Nanobody substitutions against an ArsD family protein

The target is an arsenic metallochaperone ArsD family protein from Anaerococcus.

Target sequence: MRILYIYEGPINGLDKDEIDRVSGLVDHFTKIGADIRLYNLEENTDKFDDNKIVKRFLDDGGEEVLPIVMVNNEVVITRRYPSESEFYELLFPDSDLDGIDDFGDEACGCGSGGTCSC

Starting nanobody, numbered sequentially along the chain: EVQLVESGGGVVQPGGSLRLSCAASGFTFSNYIMYWYRQAAGIERELIAAISPDGGANYVDSVKGRFTISRDNSENTMYLQMNSLRAEDTGLYYCARIDPPSSSGEDINGLSWSWGQGTLVTVSS

All structures and outcomes here are computed predictions, and none has been tested by experiment.

Does changing the binder's Asn58 to Asp, in CDR2, compromise binding relative to the starting design?

Prediction: Yes, it compromises it. Neither version settles into a reliable position on the target, so contacts cannot explain the drop. The starting sequence remains the working design, from which the next mutant is made.

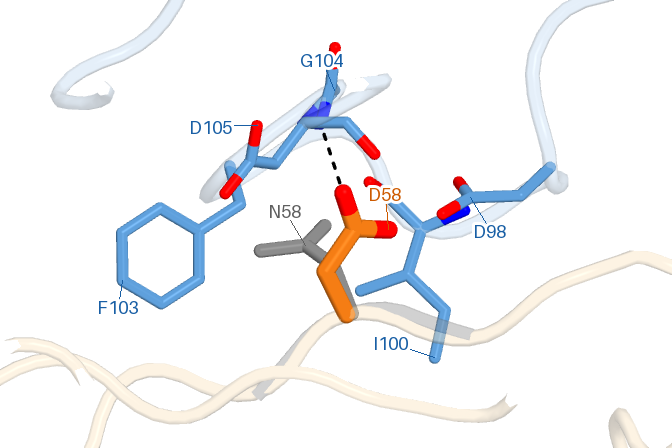
Asn58 to Asp is overlaid on the mutant's pose, with the old side chain gray, the new one orange and target residues, including Asp98, Ile100 and Phe103, blue. Each close-up shows one of several predicted models, with close polar atoms joined by dashes; the text follows the consensus of the predictions, so the two can differ.

In what direction, if any, would Asn109 to Thr, in CDR3, move binding?

Prediction: It stays about where it is. One small polar side chain replaces another, and the binder's placement is still uncertain. The working design keeps Asn109.

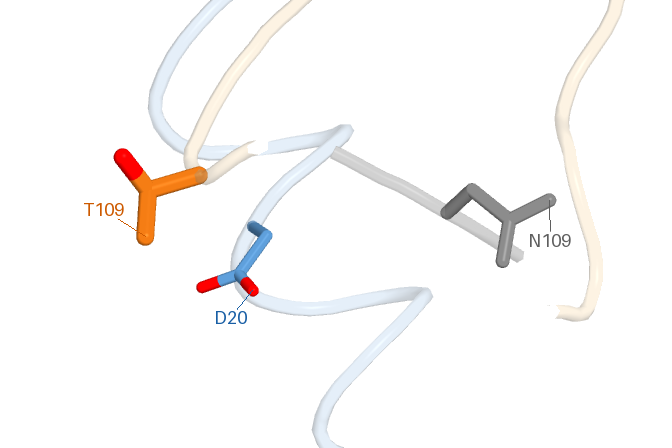
Asn109 to Thr is overlaid near target Asp20.

What does Asn58 to Gln do to the strength of the complex?

Prediction: It strengthens it. The binder, previously without a dependable placement, now has one. Gln58 rests against target Ile32, Tyr88 and Phe92, and its backbone hydrogen-bonds to Tyr88. Glutamine is one carbon longer than asparagine and, unlike aspartate, neutral, which may let it reach and suit this largely nonpolar patch. This mutant becomes the working design.

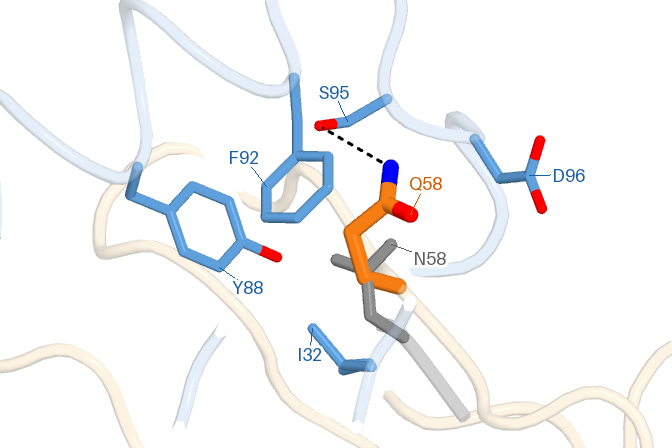
Asn58 to Gln is shown with target Ile32, Tyr88 and Phe92.

Does Pro101 to Leu, in CDR3, compromise binding relative to the working design?

Prediction: No, it roughly matches it. Proline lies against target Arg21, whereas leucine finds no lasting partner. Elsewhere, binder Asn109 gains a hydrogen bond to target Lys31. The two changes may offset each other, or both may matter little. Pro101 stays.

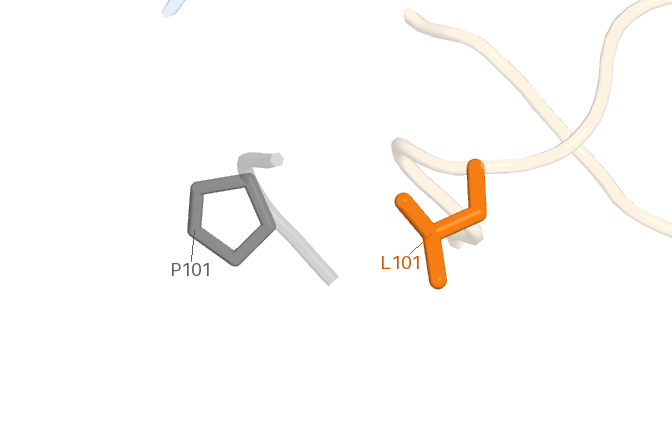
Pro101 to Leu is overlaid, with no target residue near enough to draw.

Which way, if at all, would Ile98 to Pro, in CDR3, move binding?

Prediction: Sharply downward. Ile98 sits against target Glu84, and with proline the binder can no longer be placed reliably. Proline restricts the backbone and removes its amide hydrogen, so it may distort the base of the loop as well as cost the contact. Ile98 is retained.

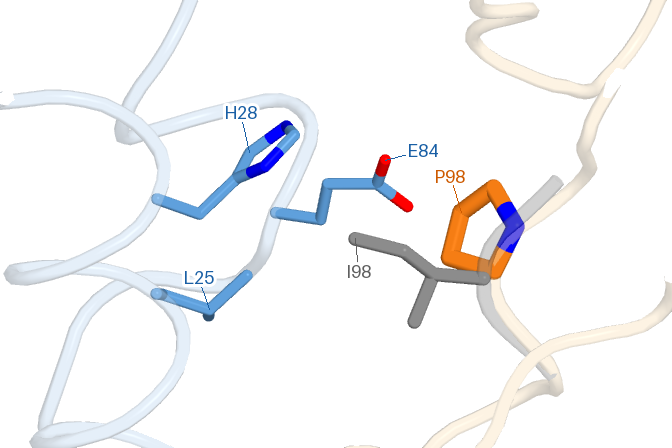
Ile98 to Pro is overlaid on the earlier pose, beside target Leu25, His28 and Glu84.

What does Gly56 to Val, in CDR2, do to the strength of the complex?

Prediction: It makes it stronger. The backbone hydrogen bond to target Tyr88 survives, and the new side chain presses against Tyr88 and Asp94. The binder shifts, and its Gln58 stops packing against Tyr88. Valine probably covers surface that glycine leaves bare, outweighing that loss. Val56 is carried forward.

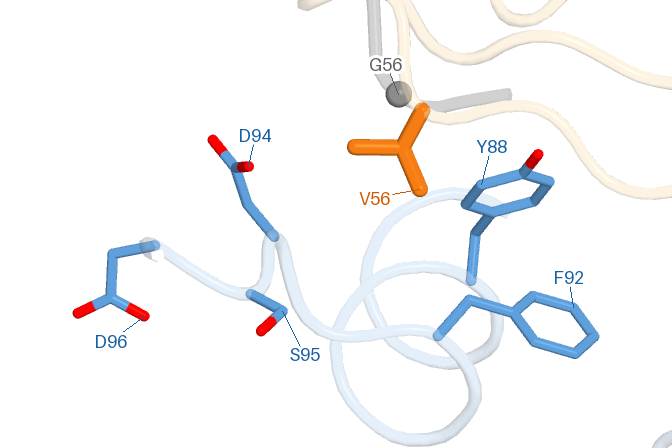
Gly56 to Val is shown with target Tyr88, Phe92 and Asp94.

Does Trp113 to Phe, in CDR3, compromise binding?

Prediction: No, it is an improvement. Either ring lies against target His28, but with phenylalanine the binder's Ile98 and Leu111 reach that histidine too. The smaller ring may allow its neighbors to close in around it. Phe113 joins the working design.

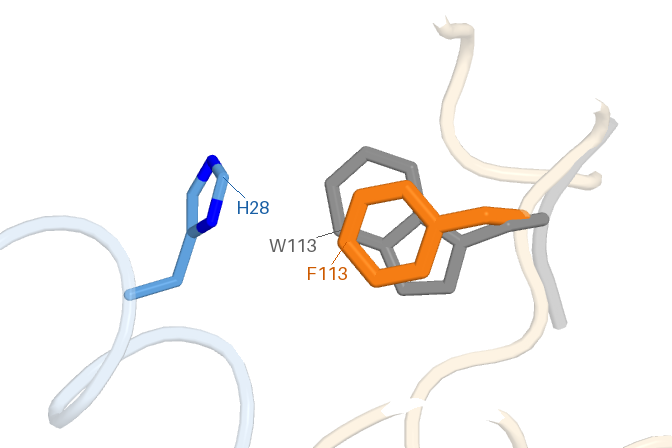
Trp113 to Phe is shown beside target His28.

In what direction, if any, would Leu111 to Phe, in CDR3, move binding?

Prediction: In no clear direction. Both side chains touch Gly24, Leu25 and His28 along a target helix. This surface seems to accept either an aliphatic or an aromatic group, and the extra bulk brings no new partner. Leu111 stays.

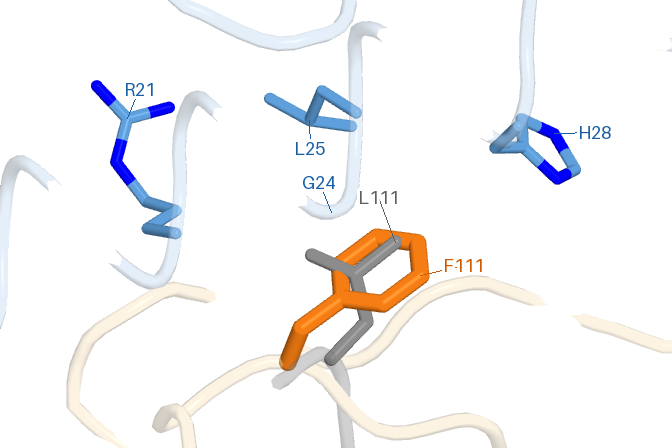
Leu111 to Phe is shown with target Arg21, Gly24, Leu25 and His28.

What does Ile98 to Lys do to the strength of the complex?

Prediction: It weakens it greatly. Ile98 now contacts both His28 and Glu84 of the target, while the lysine mutant has no trustworthy bound position. A nearby glutamate might seem to invite a positive charge, but shielding lysine from water here probably costs more than pairing could repay. The substitution is dropped.

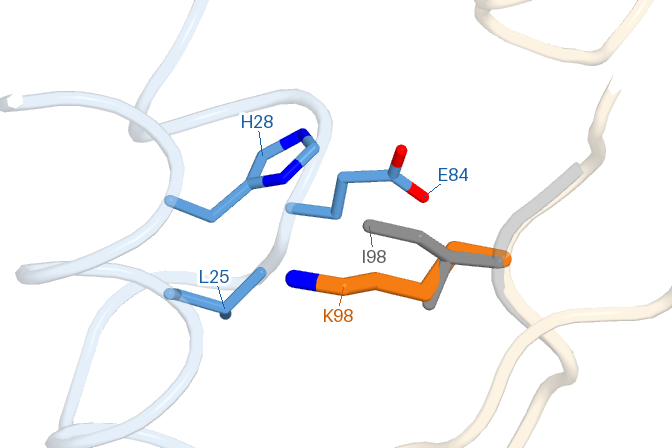
Ile98 to Lys is overlaid on the earlier pose, beside target Leu25, His28 and Glu84.

Does Ile98 to Met compromise binding relative to the working design?

Prediction: No, the two are about level. Methionine preserves the contacts with target His28 and Glu84 and also reaches Leu25, without clear benefit. This suggests that the position accepts an uncharged, hydrophobic side chain that leaves the backbone undisturbed. The working design keeps isoleucine.

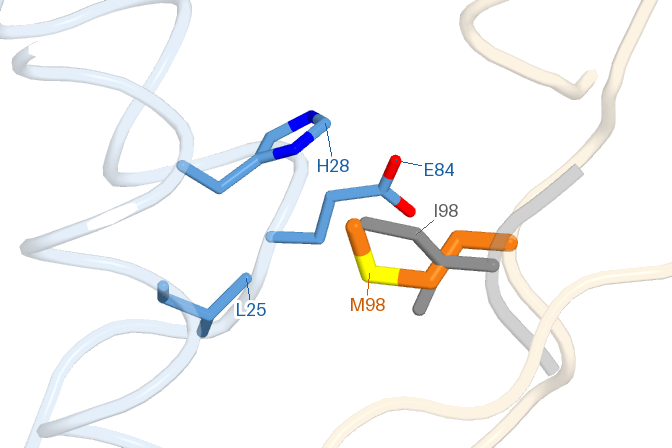
Ile98 to Met is shown with target Leu25, His28 and Glu84.

Which way, if at all, would Ile98 to Arg move binding?

Prediction: Steeply downward. Isoleucine's contacts with target His28 and Glu84 give way to an uncertain placement of the whole binder. As with lysine, a long, charged side chain appears ill suited to a site built on nonpolar packing. Ile98 again stays.

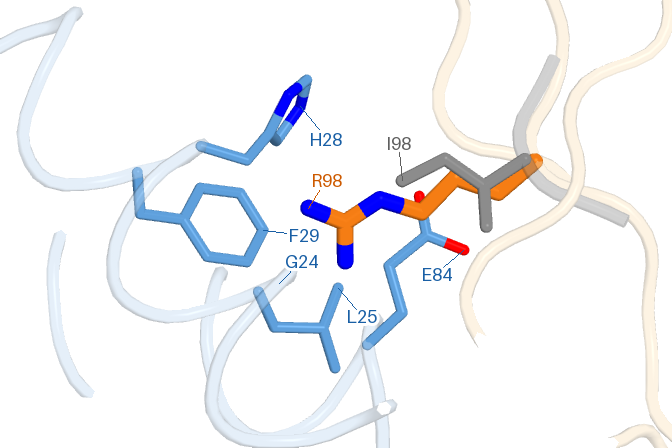
Ile98 to Arg is overlaid on the earlier pose, near target Leu25, His28, Phe29 and Glu84.

What does Gln58 to Trp do to the strength of the complex?

Prediction: It weakens it. Tryptophan keeps the contacts with target Ile32 and Phe92 and makes a backbone hydrogen bond to Tyr88, which Gln58 lacks at this stage. However, the binder's framework residues Tyr37 and Leu47 lose their hold on target His28, including the hydrogen bond from Tyr37, although binder Tyr35 forms one instead. Binder Asp54 also comes close to the like-charged target Glu89. The bulky ring may be unsettling the wider interface. Gln58 is retained.

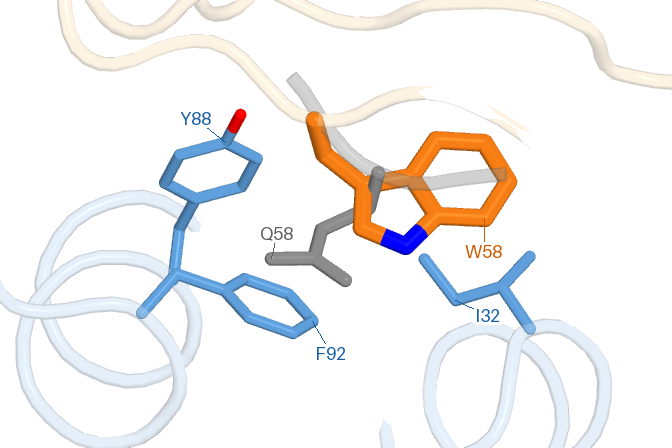
Gln58 to Trp is shown with target Ile32, Tyr88 and Phe92.

Does Asn109 to Pro compromise binding?

Prediction: No, it improves it. Both residues only graze target Asp20, so the contacts do not explain the gain. Proline may stiffen CDR3 in a useful shape, as threonine would not, although threonine was tried in an earlier design. Pro109 enters the working design.

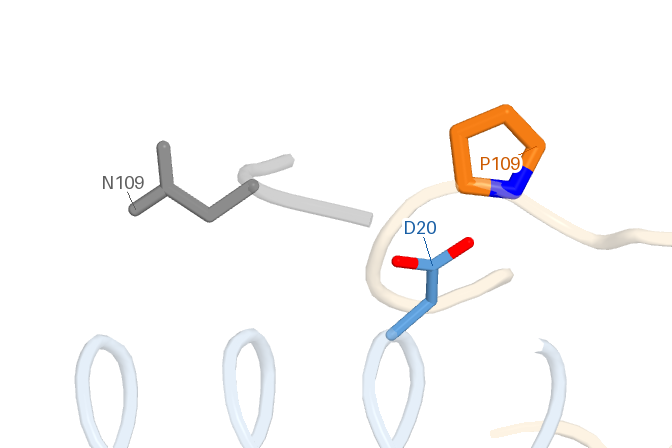
Asn109 to Pro is overlaid near target Asp20.

In what direction, if any, would Val56 to Arg move binding?

Prediction: Downward. Arginine keeps the backbone hydrogen bond to target Tyr88 and the contact with Asp94, adding salt bridges to Glu89 and Asp94 and a hydrogen bond to the backbone of Phe92. Yet valine's packing against Tyr88 is gone, even though binder Gln58 returns to that ring, and binder Leu111 parts from target His28. Salt bridges open to water often contribute little, and these may not repay the lost packing. Val56 stays.

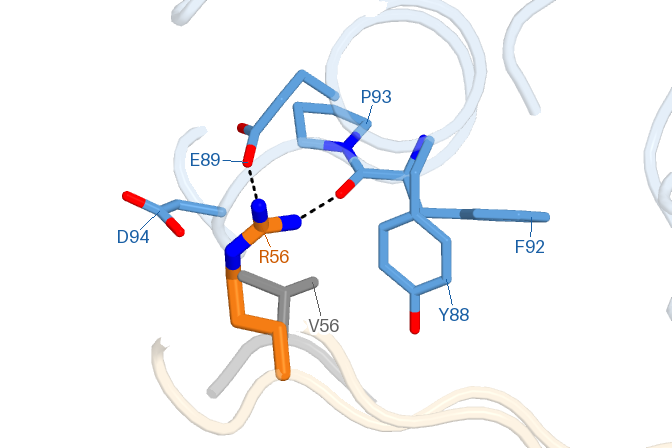
Val56 to Arg is shown with target Tyr88, Glu89, Phe92 and Asp94.

What does Ser52 to Met, in CDR2, do to the strength of the complex?

Prediction: It weakens it severely. Serine sits against target Tyr88, and methionine touches both Tyr88 and Glu89, so the contacts alone do not account for the fall. Possibly the longer side chain crowds a spot where the loop needs to lie close to the helix. Ser52 is kept.

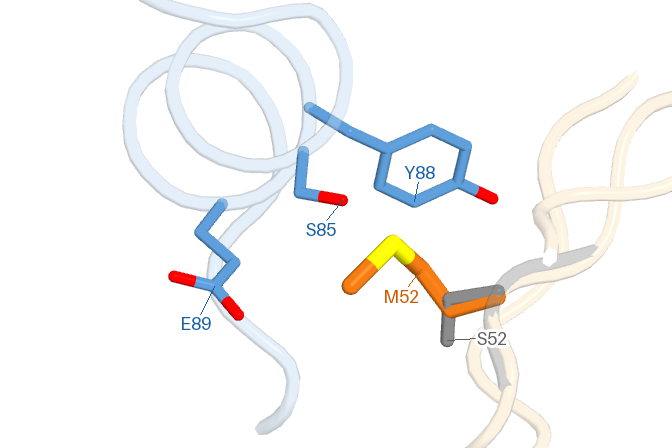
Ser52 to Met is overlaid near target Ser85, Tyr88 and Glu89.

Does Ile33 to Thr, in CDR1, compromise binding relative to the working design?

Prediction: Yes, by a large margin. Isoleucine spans target Glu84 and Tyr88, while threonine reaches only Tyr88. The shorter, more polar side chain probably leaves a gap against this helix. Ile33 remains.

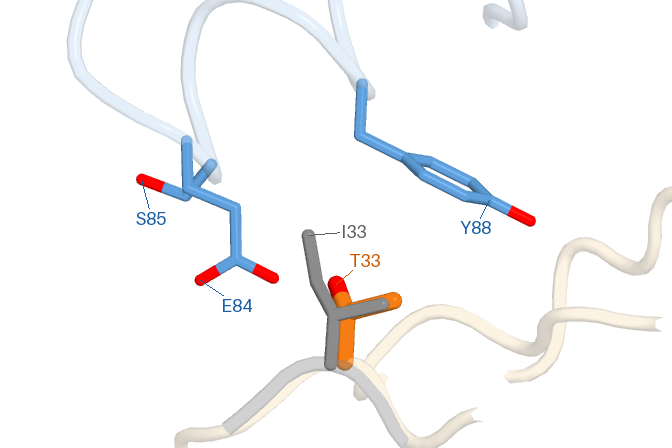
Ile33 to Thr is shown with target Glu84, Ser85 and Tyr88.

The best design overall carries Gly56 to Val, Asn58 to Gln, Asn109 to Pro and Trp113 to Phe. It has a confidently modelled interface and is predicted to bind far better than the starting nanobody.

Final sequence: EVQLVESGGGVVQPGGSLRLSCAASGFTFSNYIMYWYRQAAGIERELIAAISPDGVAQYVDSVKGRFTISRDNSENTMYLQMNSLRAEDTGLYYCARIDPPSSSGEDIPGLSFSWGQGTLVTVSS

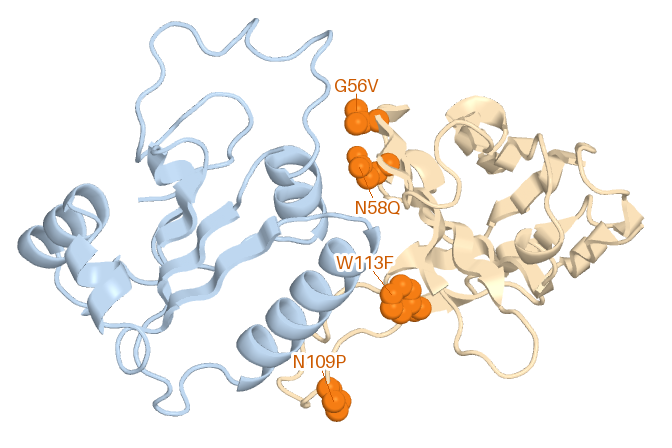
The whole final complex is shown with the target pale blue, the binder pale orange and the side chains that differ from the start as orange spheres.

The predictions favor a binder that covers two helical stretches of the target, one bearing His28 and Ile32 and the other Glu84 and Tyr88, mostly with uncharged side chains. The binder's Tyr35, Tyr37, Leu47, Ile98, Leu111 and Phe113 surround target His28, with hydrogen bonds from Tyr37 to that histidine and from Tyr35 to target Glu84. The binder's Ile33, Ala50, Ser52 and Val56 enclose target Tyr88, while Gln58 lies across target Ile32 and Phe92.

On the binder, the predictions favor isoleucine at 33, a small residue at 52, a compact hydrophobic one at 56 and a neutral one of medium length at 58. In CDR3 they favor isoleucine or methionine at 98, proline at 109 and phenylalanine over tryptophan at 113, and they tolerate leucine at 101 and phenylalanine at 111. They weigh most heavily against proline or a positive charge at 98, methionine at 52 and threonine at 33. They also disfavor aspartate or tryptophan at 58, and trading the packing at 56 for salt bridges.